# Shaping a minibinder against a bacterial acetyltransferase

A tyrosine in a short helix, beside a loop of glycine, valine and proline, marks this site on a bacterial GCN5-related N-acetyltransferase. Against it sits a 93-residue minibinder of three helices. The structures here are predictions, and every verdict on binding is computed from them, not measured.

Target sequence: MLIRLETDNDEAAIRAVEYAAFRNHPQHAPGAEPTEHLIVDALRASGRLSLSLVAEDGGAVVGHVALSPALLGNAPEDAPEVAMKDGNQGWYLLGPVGVTPERQGRGIGSALIREALEVMRDRGARGVVLVGEPGYYARFGFSARPGLTMDGVPGRYVLGLSLDDGEVRGRITADPAFFVTAEA

Starting binder: MEEEEKEAFRKAYDRVMEEFEEIIKEEIEEAYEEGKDREELKKLAKKIKKRLKAALRMLFSSSNEEGDKERYEALEEFKEVFIEQFKKEVKKR

Folding the sequences together gives this model.
């Protein structure tokens, strides 16, 4: 299995993996289409898909992880995408993470996350944040932090990891792509 | 098997959404009896429900390899937090 950056030829395969990974997932109504692949498409279209890694096995894309810029602190509520344009803060939001159903439960998602963190550390990122289950993400060094919040999200699920030994705190603003789903 | 796990979690998700709706309806009627605007509160409830669903989607989209009881605990905790957010917003009005 190989983990690598996406290329121009991977867009359809990434869409297929993210779609399949979340098709009929319980957070979507029965028979409704998943939206996670649309998040990735929107991030790519806006130029804010900061990192996109695929897991390839036998020439097939079987897994994917996306990272996008995040704002920590008092960001303008009306124009968050302006503040995100250059990724200036060095903070990134991890997600979605998708693995083809037939390959789930085999550590592919964990391998994608670990490689993404290594790449971002090598790029000089300050850190990564996410909304996730603390028991699962603790294995990568993520934890809830005092003062690290996202509006409406219970604090123990708002997780952060410093990549430069800096402070992990602030109100997280995610890319608008995370909210362009069926509600739009 | 995976299919059985998905169905069980779907039932839990649907139950949590149903309980959210029931509790919110009771809060709206109580606030209405105190003189607050029922239609404004219904709009607020719809907004908060959309945020609850979006927050849960963010949680479950960060990894689709989870299958332990933390997922079930998250459903209850998110429900409770968003109900409390609704109650706080009602008091401001």
């Amino acid at each position: 299995m190989l983990i690598r950056l996406e290329t121009d030829n991977d867009e359809a395969a990434i869409r297929a993996v993210e779609y399949a990974a979340f098709r009929n997932h319980p957070q979507h109504a029965p028979g409704a289409e998943p939206t996670e692949h649309l998040i990735v498409d929107a991030l790519r279209a806006s130029g804010r898909l900061s990192l996109s890694l695929v897991a390839e096995d036998g020439g097939a894309v079987v897994g994917h992880v996306a990272l996008s810029p995040a704002l920590l602190g008092n960001a303008p509520e009306d124009a968050p995408e302006v503040a995100m344009k250059d990724g200036n803060q060095g903070w990134y939001l991890l997600g979605p993470v998708g693995v083809t159903p037939e390959r789930q439960g085999r550590g592919i998602g964990s391998a994608l996350i670990r490689e993404a963190l290594e790449v971002m550390r090598d790029r000089g990122a300050r850190g990564v944040v996410l909304v996730g289950e603390p028991g699962y993400y603790a294995r990568f060094g993520f934890s809830a932090r005092p003062g690290l919040t996202m509006d409406g999200v219970p604090g123990r699920y708002v997780l952060g990891l410093s990549l430069d030994d800096g402070e992990v705190r602030g109100r997280i603003t995610a890319d608008p792509a995370f909210f362009v789903t069926a509600e739009a | 098997m995976e299919e059985e796990e998905k169905e069980a979690f779907r039932k839990a998700y649907d139950r949590v959404m149903e309980e959210f709706e029931e509790i919110i309806k009771e809060e709206i009627e109580e606030a209405y009896e105190e003189g607050k605007d029922r239609e404004e509160l219904k709009k607020l409830a719809k907004k908060i429900k959309k945020r609850l669903k979006a927050a849960l989607r963010m949680l479950f989209s960060s990894s689709n390899e989870e299958g332990d009881k933390e997922r079930y605990e998250a459903l209850e905790e998110f429900k409770e937090v968003f109900i409390e957010q609704f109650k706080k917003e009602v008091k401001k009005r």

That tyrosine is the target's Tyr157, which meets the binder's second and third helices. The binder's first helix rests on the target loop around Pro26. Each candidate changes binder residues in the incumbent, the best design so far, and is compared with it.

1. Arg10 to Gln, Arg51 to Glu and Leu59 to His are together predicted to be harmful. No reliable pose emerges. Arg10 had held the target's Pro26 loop, Arg51 lay near target Asp151, and Leu59 rested on target Val131 and Tyr157. Charge repulsion or a polar ring on a greasy surface could be responsible.

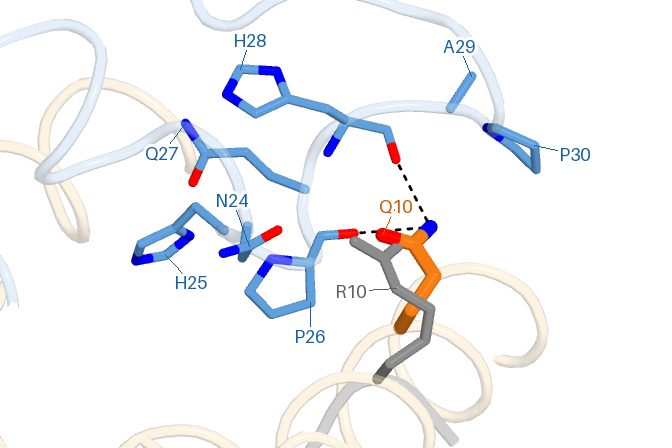
Arg10 to Gln beside target Pro26, His28 and Pro30, with the old side chain gray, the new one orange and target residues blue. Here and below, any dashes link polar atoms that lie close in one sampled model; the text goes by what most predictions agree on, which may be fewer bonds.

2. Lys6 to Asp is predicted to be harmless. The lysine only grazes target Arg23, Asn24 and Pro26, and the aspartate makes no lasting contact, so there seems little to lose. The incumbent stays.

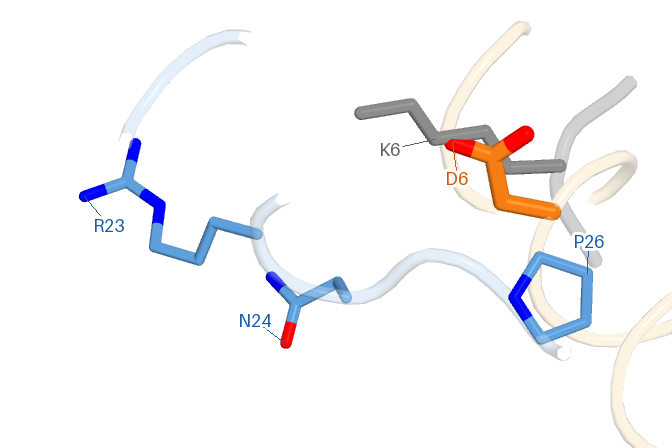
Lys6 to Asp near target Arg23, Asn24 and Pro26.

3. The prediction for Arg10 to Val, Arg57 to Tyr and Phe78 to Val is a harmful one. The binder finds no dependable pose. The original residues span the site: Arg10 bonds to the backbone of target His28, Arg57 to target Thr35 and the Phe178 backbone, and Phe78 covers target Val153, Pro154 and Tyr157. The blame cannot be divided.

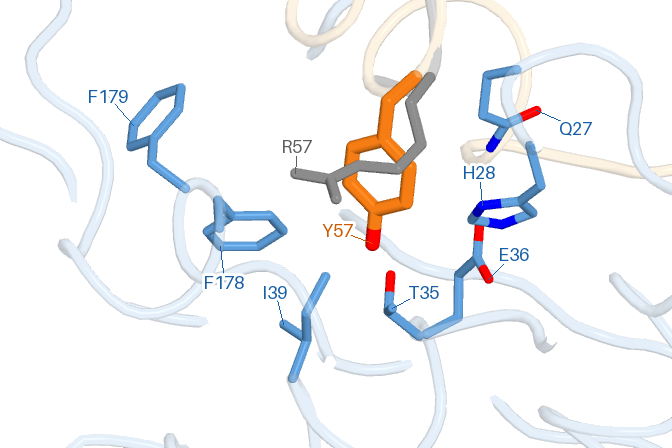
Arg57 to Tyr near target Thr35, Glu36 and Phe178.

4. Leu59 to Met, Phe60 to Tyr and Ser62 to Ala come out as harmless in the prediction. Met59 keeps the leucine's contacts and reaches target Glu133. Tyr60 only brushes target Gln27, and Ala62 gives up hydrogen bonds to target Val131 and Tyr137. Gains and losses may cancel, and nothing is kept.

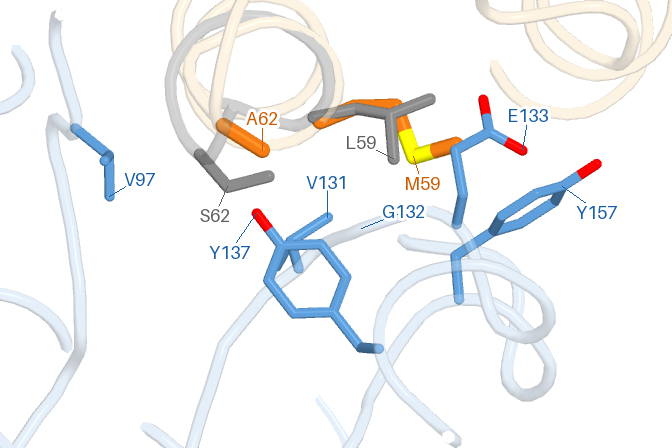
Leu59 to Met and Ser62 to Ala among target Val131, Glu133, Tyr137 and Tyr157.

5. Gln85 to Leu is predicted to be helpful. The contacts do not readily explain why: a hydrogen bond to the backbone of target Gly152 disappears, and the leucine finds no steady partner. Binder Val81 now settles on Gly152 and binder Arg57 on target Ile39, so the benefit may be indirect. This becomes the incumbent.

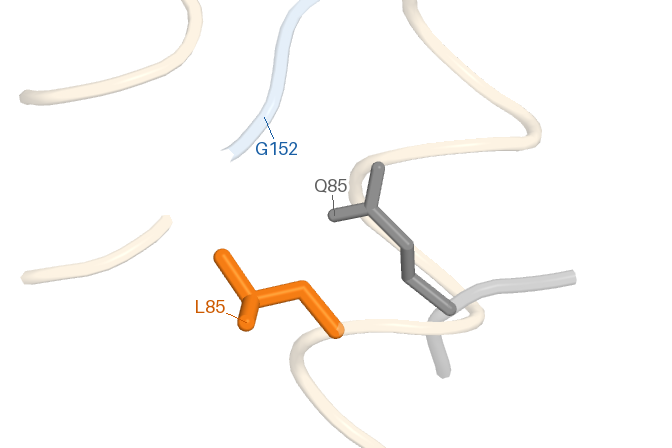
Gln85 to Leu beside target Gly152.

6. Phe78 to Ile is predicted to be very harmful. The ring covers target Val153, Pro154 and Tyr157, whereas isoleucine reaches only Pro154. Both are hydrophobic, so this lone change suggests that the patch needs the reach and flat face of an aromatic ring.

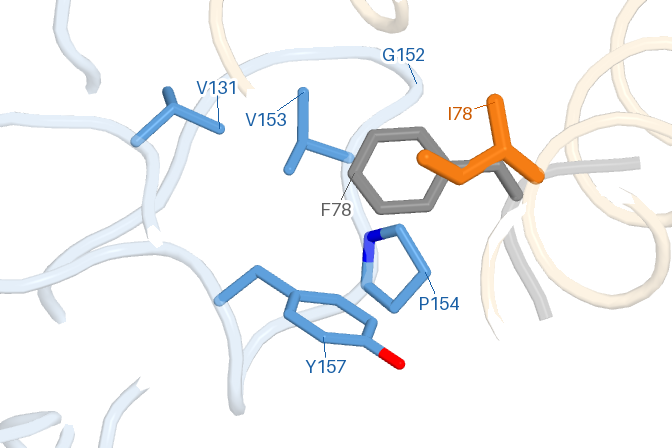
Phe78 to Ile against target Val153, Pro154 and Tyr157.

7. Taken together, Ser61 to Asn, Glu77 to Gln and Phe82 to Met are predicted to be harmless. Asn61 adds contact with target Glu36 and Pro96, and Met82 still touches target Gly152. Gln77 loses the salt bridge to target Arg156 and the hydrogen bond to Tyr157, which appear dispensable in this combination. The incumbent holds.

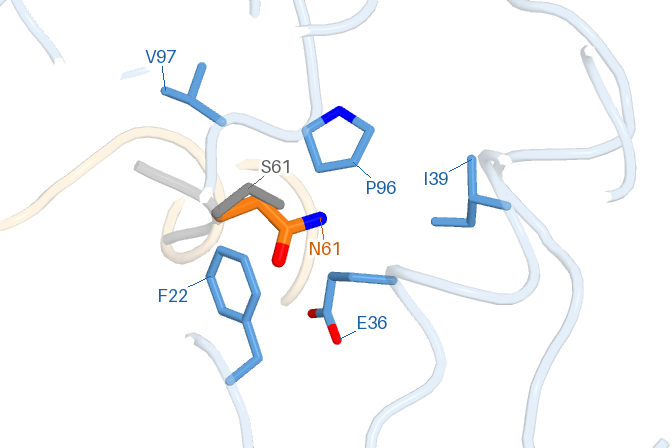
Ser61 to Asn near target Phe22, Glu36 and Pro96.

8. With Ala54 to Val, Asn64 to Asp and Phe82 to Ser, the predicted effect is helpful. Val54 extends from target Phe179 onto Phe178, while Ser82 scarcely meets target Gly152. Asn64 had no stable partner, but Asp64 hydrogen-bonds to the backbone of target Gly105, Ile108 and Gly109. Backbone NH groups at the start of a helix suit a carboxylate, making this a plausible, though not isolated, source of the gain. All three changes carry forward.

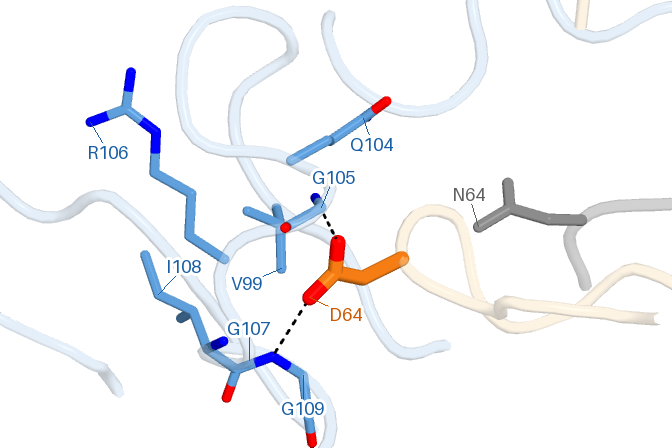
Asn64 to Asp near target Gly105, Ile108 and Gly109, with the old binder laid onto the new pose.

9. Ser61 to Gly, Ser62 to Asn and Val81 to Glu are predicted to be strongly harmful. Gly61 retains the backbone bond to target Val97, and Asn62 adds a hydrogen bond to target Tyr137. Glu81, however, abandons the valine's seat on target Gly152 and Pro154, perhaps a poor place for a charge. The binder shifts, and its first helix loses contacts with target Pro26 and Pro30.

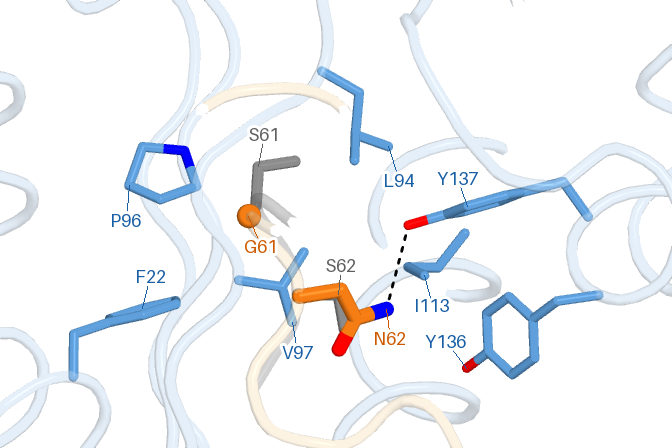
Ser61 to Gly and Ser62 to Asn near target Pro96, Val97 and Tyr137.

10. For Arg57 to Lys, Ser62 to Asn and Glu65 to Met, the forecast is very harmful. Lys57 preserves the arginine's hydrogen bonds, while Met65 trades target Tyr137 for Glu133. Asn62 again bonds to Tyr137, and the pose again shifts at the expense of the Pro26 loop. That repetition casts suspicion on Asn62 without proving the case.

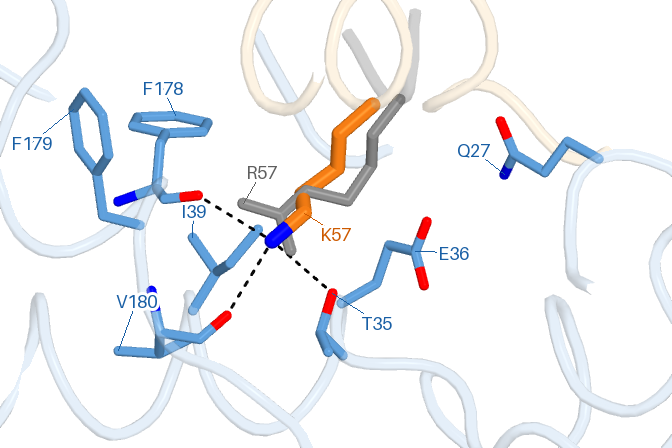
Arg57 to Lys near target Thr35, Ile39, Phe178 and Val180.

11. Arg57 to Lys, Leu59 to Phe and Ser61 to Gly are predicted to be helpful as a set. Lys57 keeps its bond to target Thr35 but releases the Phe178 and Val180 backbone. Gly61 maintains the pairing with target Val97. Phe59 retains target Val131, Gly132 and Tyr157 and adds Glu133, possibly filling that surface better, although methionine reached as far in a neutral candidate. All three enter the incumbent, so Lys57 and Gly61 are evidently compatible with a favorable prediction.

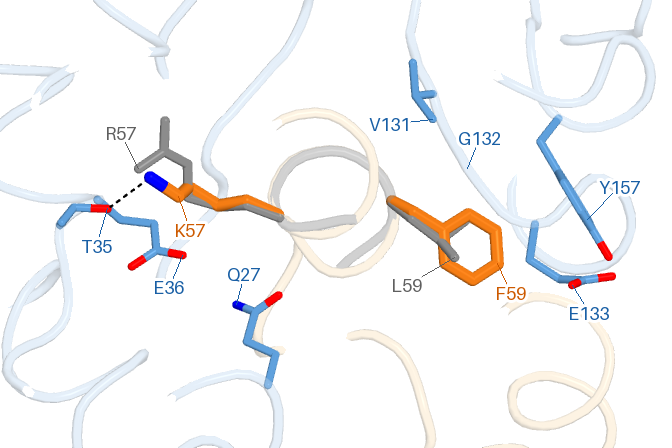
Arg57 to Lys and Leu59 to Phe near target Thr35, Glu36, Val131 and Tyr157.

12. Combining Glu21 to Asp, Phe60 to Leu and Glu65 to Met is predicted to be harmful. Binder position 21 has no regular target contact either way. Leu60 touches target Gln27 instead of His25, and Met65 again leaves target Tyr137. Binder Arg10 also loses backbone bonds to target Pro26 and Gln27, suggesting a looser hold on that loop.

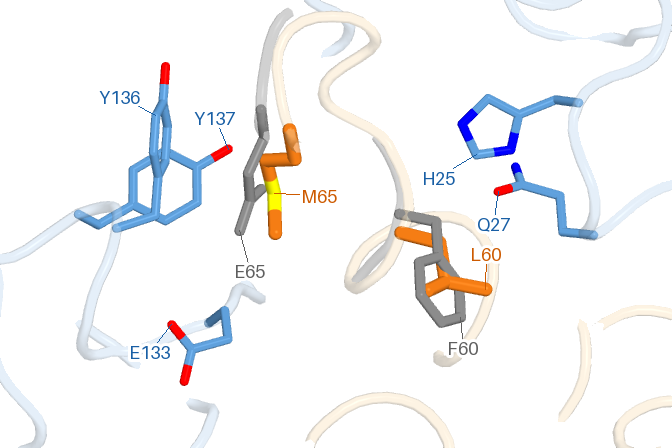
Glu65 to Met and Phe60 to Leu near target His25, Gln27, Tyr136 and Tyr137.

13. Lys6 to Gln, Met58 to Asp and Gly61 to Ala prove severely harmful in the prediction. No trustworthy pose remains. Lys6 had touched target Pro26 and Gly61 had paired with target Val97, but both positions have tolerated other residues. The likeliest problem is putting a charge where Met58 nestled among target Val131, Met150 and Phe178.

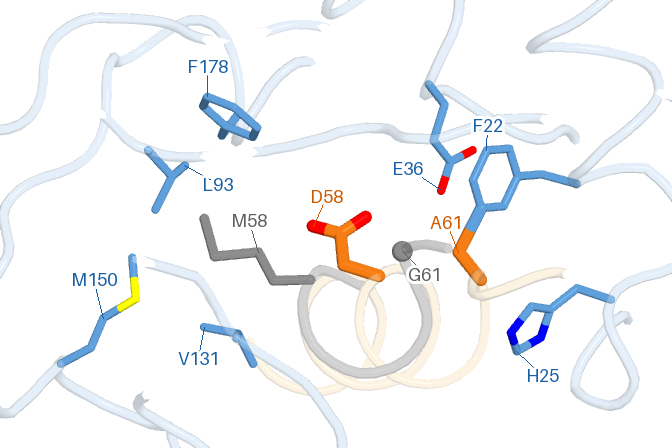
Met58 to Asp and Gly61 to Ala near target Phe22, Val131, Met150 and Phe178.

14. Arg10 to Tyr, Lys57 to Gln and Ser62 to Met are predicted to be harmless overall. Tyr10 replaces backbone hydrogen bonds with packing along target His28, Ala29 and Pro30. Gln57 bonds to target Thr35 and Glu36. Met62 extends beyond target Val97 to Gly109, Ile113 and Tyr136, so bulk alone is unlikely to explain the Asn62 results. The incumbent is unchanged.

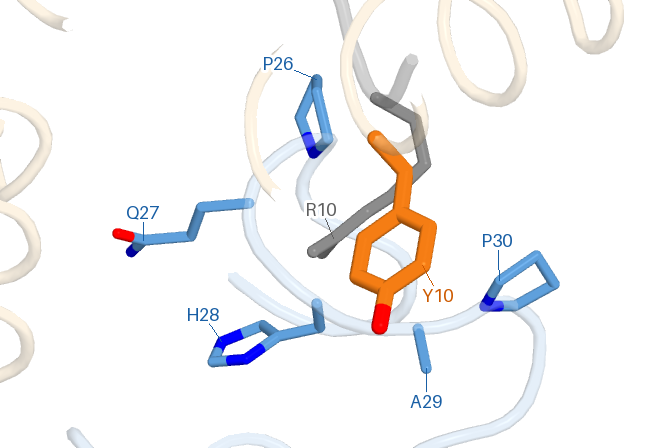
Arg10 to Tyr along target His28, Ala29 and Pro30.

15. A very harmful effect is predicted for Tyr13 to Leu, Asp64 to Asn and Glu77 to Arg. Leu13 loses a faint touch on target Gln27. Asn64 bonds to target Gly105 and Tyr136 but lets go of Ile108 and Gly109, consistent with that pocket preferring a negative charge. Arg77 loses the glutamate's contacts and may be repelled by target Arg156, unlike the neutral glutamine tolerated earlier.

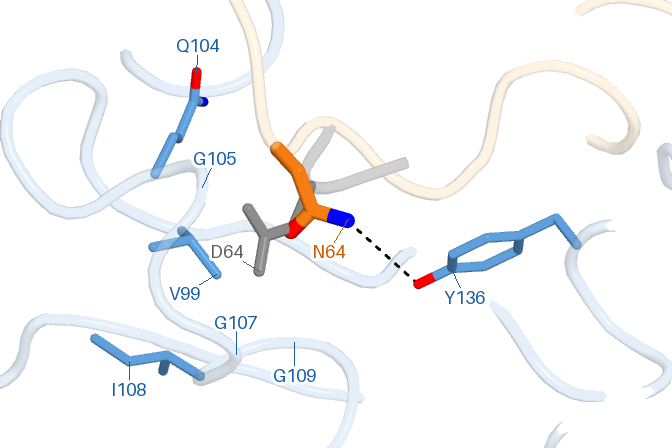
Asp64 to Asn beside target Gly105, Ile108, Gly109 and Tyr136.

16. Leu56 to Ala, Ala74 to Lys and Phe78 to Val are predicted to be highly harmful. The complex cannot be placed with confidence. Leu56 only skimmed target Gln27, but Ala74 and Phe78 both lay against target Tyr157. Lysine may crowd that ring, and valine probably shares isoleucine's lack of reach.

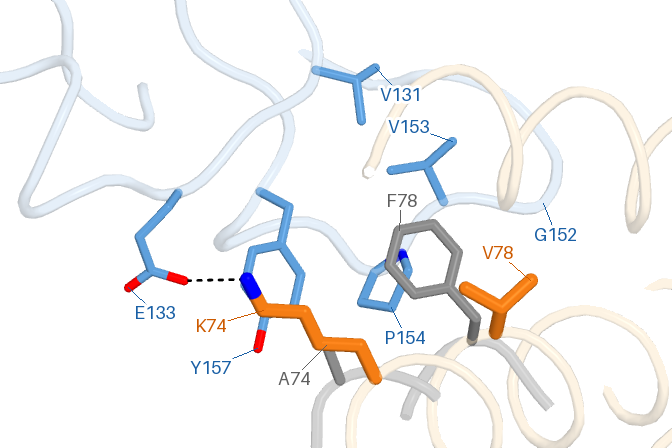
Phe78 to Val and Ala74 to Lys near target Val153, Pro154 and Tyr157.

17. Jointly, Arg10 to Val, Gly61 to Val and Phe78 to Tyr are predicted to be very harmful. Tyr78 keeps the phenylalanine's contacts. Val10 loses the arginine's backbone bonds and touches only target Pro30. Val61 presses on target Gly95 and Pro96, while binder Ser63 and Asp64 lose bonds to target Val97 and Ile108. A branched side chain may be nudging the binder's loop out of place.

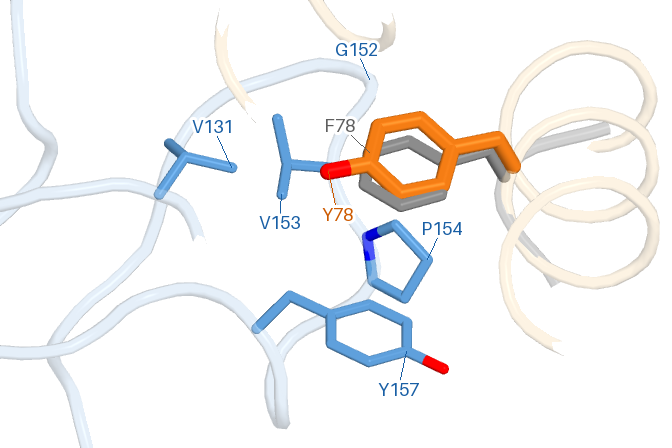
Phe78 to Tyr against target Val153, Pro154 and Tyr157.

The overall best is candidate 11, predicted to bind far better than the start, with a confidently modelled interface. It carries Ala54 to Val, Arg57 to Lys, Leu59 to Phe, Ser61 to Gly, Asn64 to Asp, Phe82 to Ser and Gln85 to Leu.

Final binder: MEEEEKEAFRKAYDRVMEEFEEIIKEEIEEAYEEGKDREELKKLAKKIKKRLKVALKMFFGSSDEEGDKERYEALEEFKEVSIELFKKEVKKR

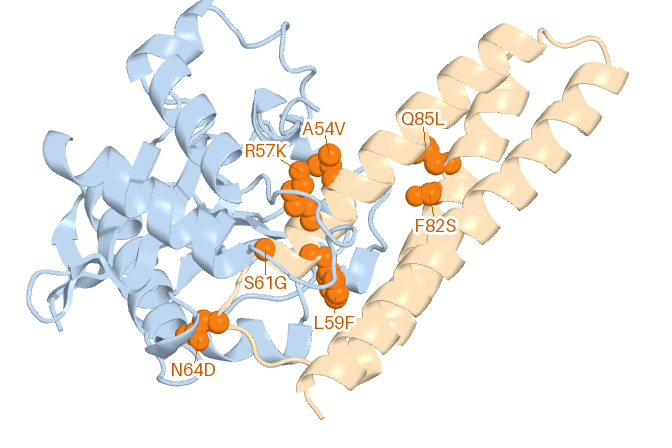
The whole final complex, with the target pale blue, the binder pale orange and side chains that differ from the start as orange spheres.

The predictions favor a hydrophobic center: Val54 and Met58 against target Phe178, and Phe59, Ala74, Phe78 and Val81 over the surface around target Pro154 and Tyr157. The aromatic ring at binder position 78 has the clearest support, since most other evidence comes from grouped changes. Leucine at 85 is also favored, for unclear reasons.

Around that center, they favor Gly61 and Ser63 pairing with the backbone of target Val97, and Asp64 in the target's Gly105 to Gly109 pocket. Binder position 57 suits a hydrogen-bond donor for target Thr35, position 10 an arginine or tyrosine along the Pro26 loop, and position 77 a glutamate or glutamine near target Arg156.

They argue against branched aliphatic residues at binder position 78 and, less conclusively, against acids at 58 or 81, positive charges at 74 or 77, valine at 10 or 61, asparagine at 62 and methionine at 65.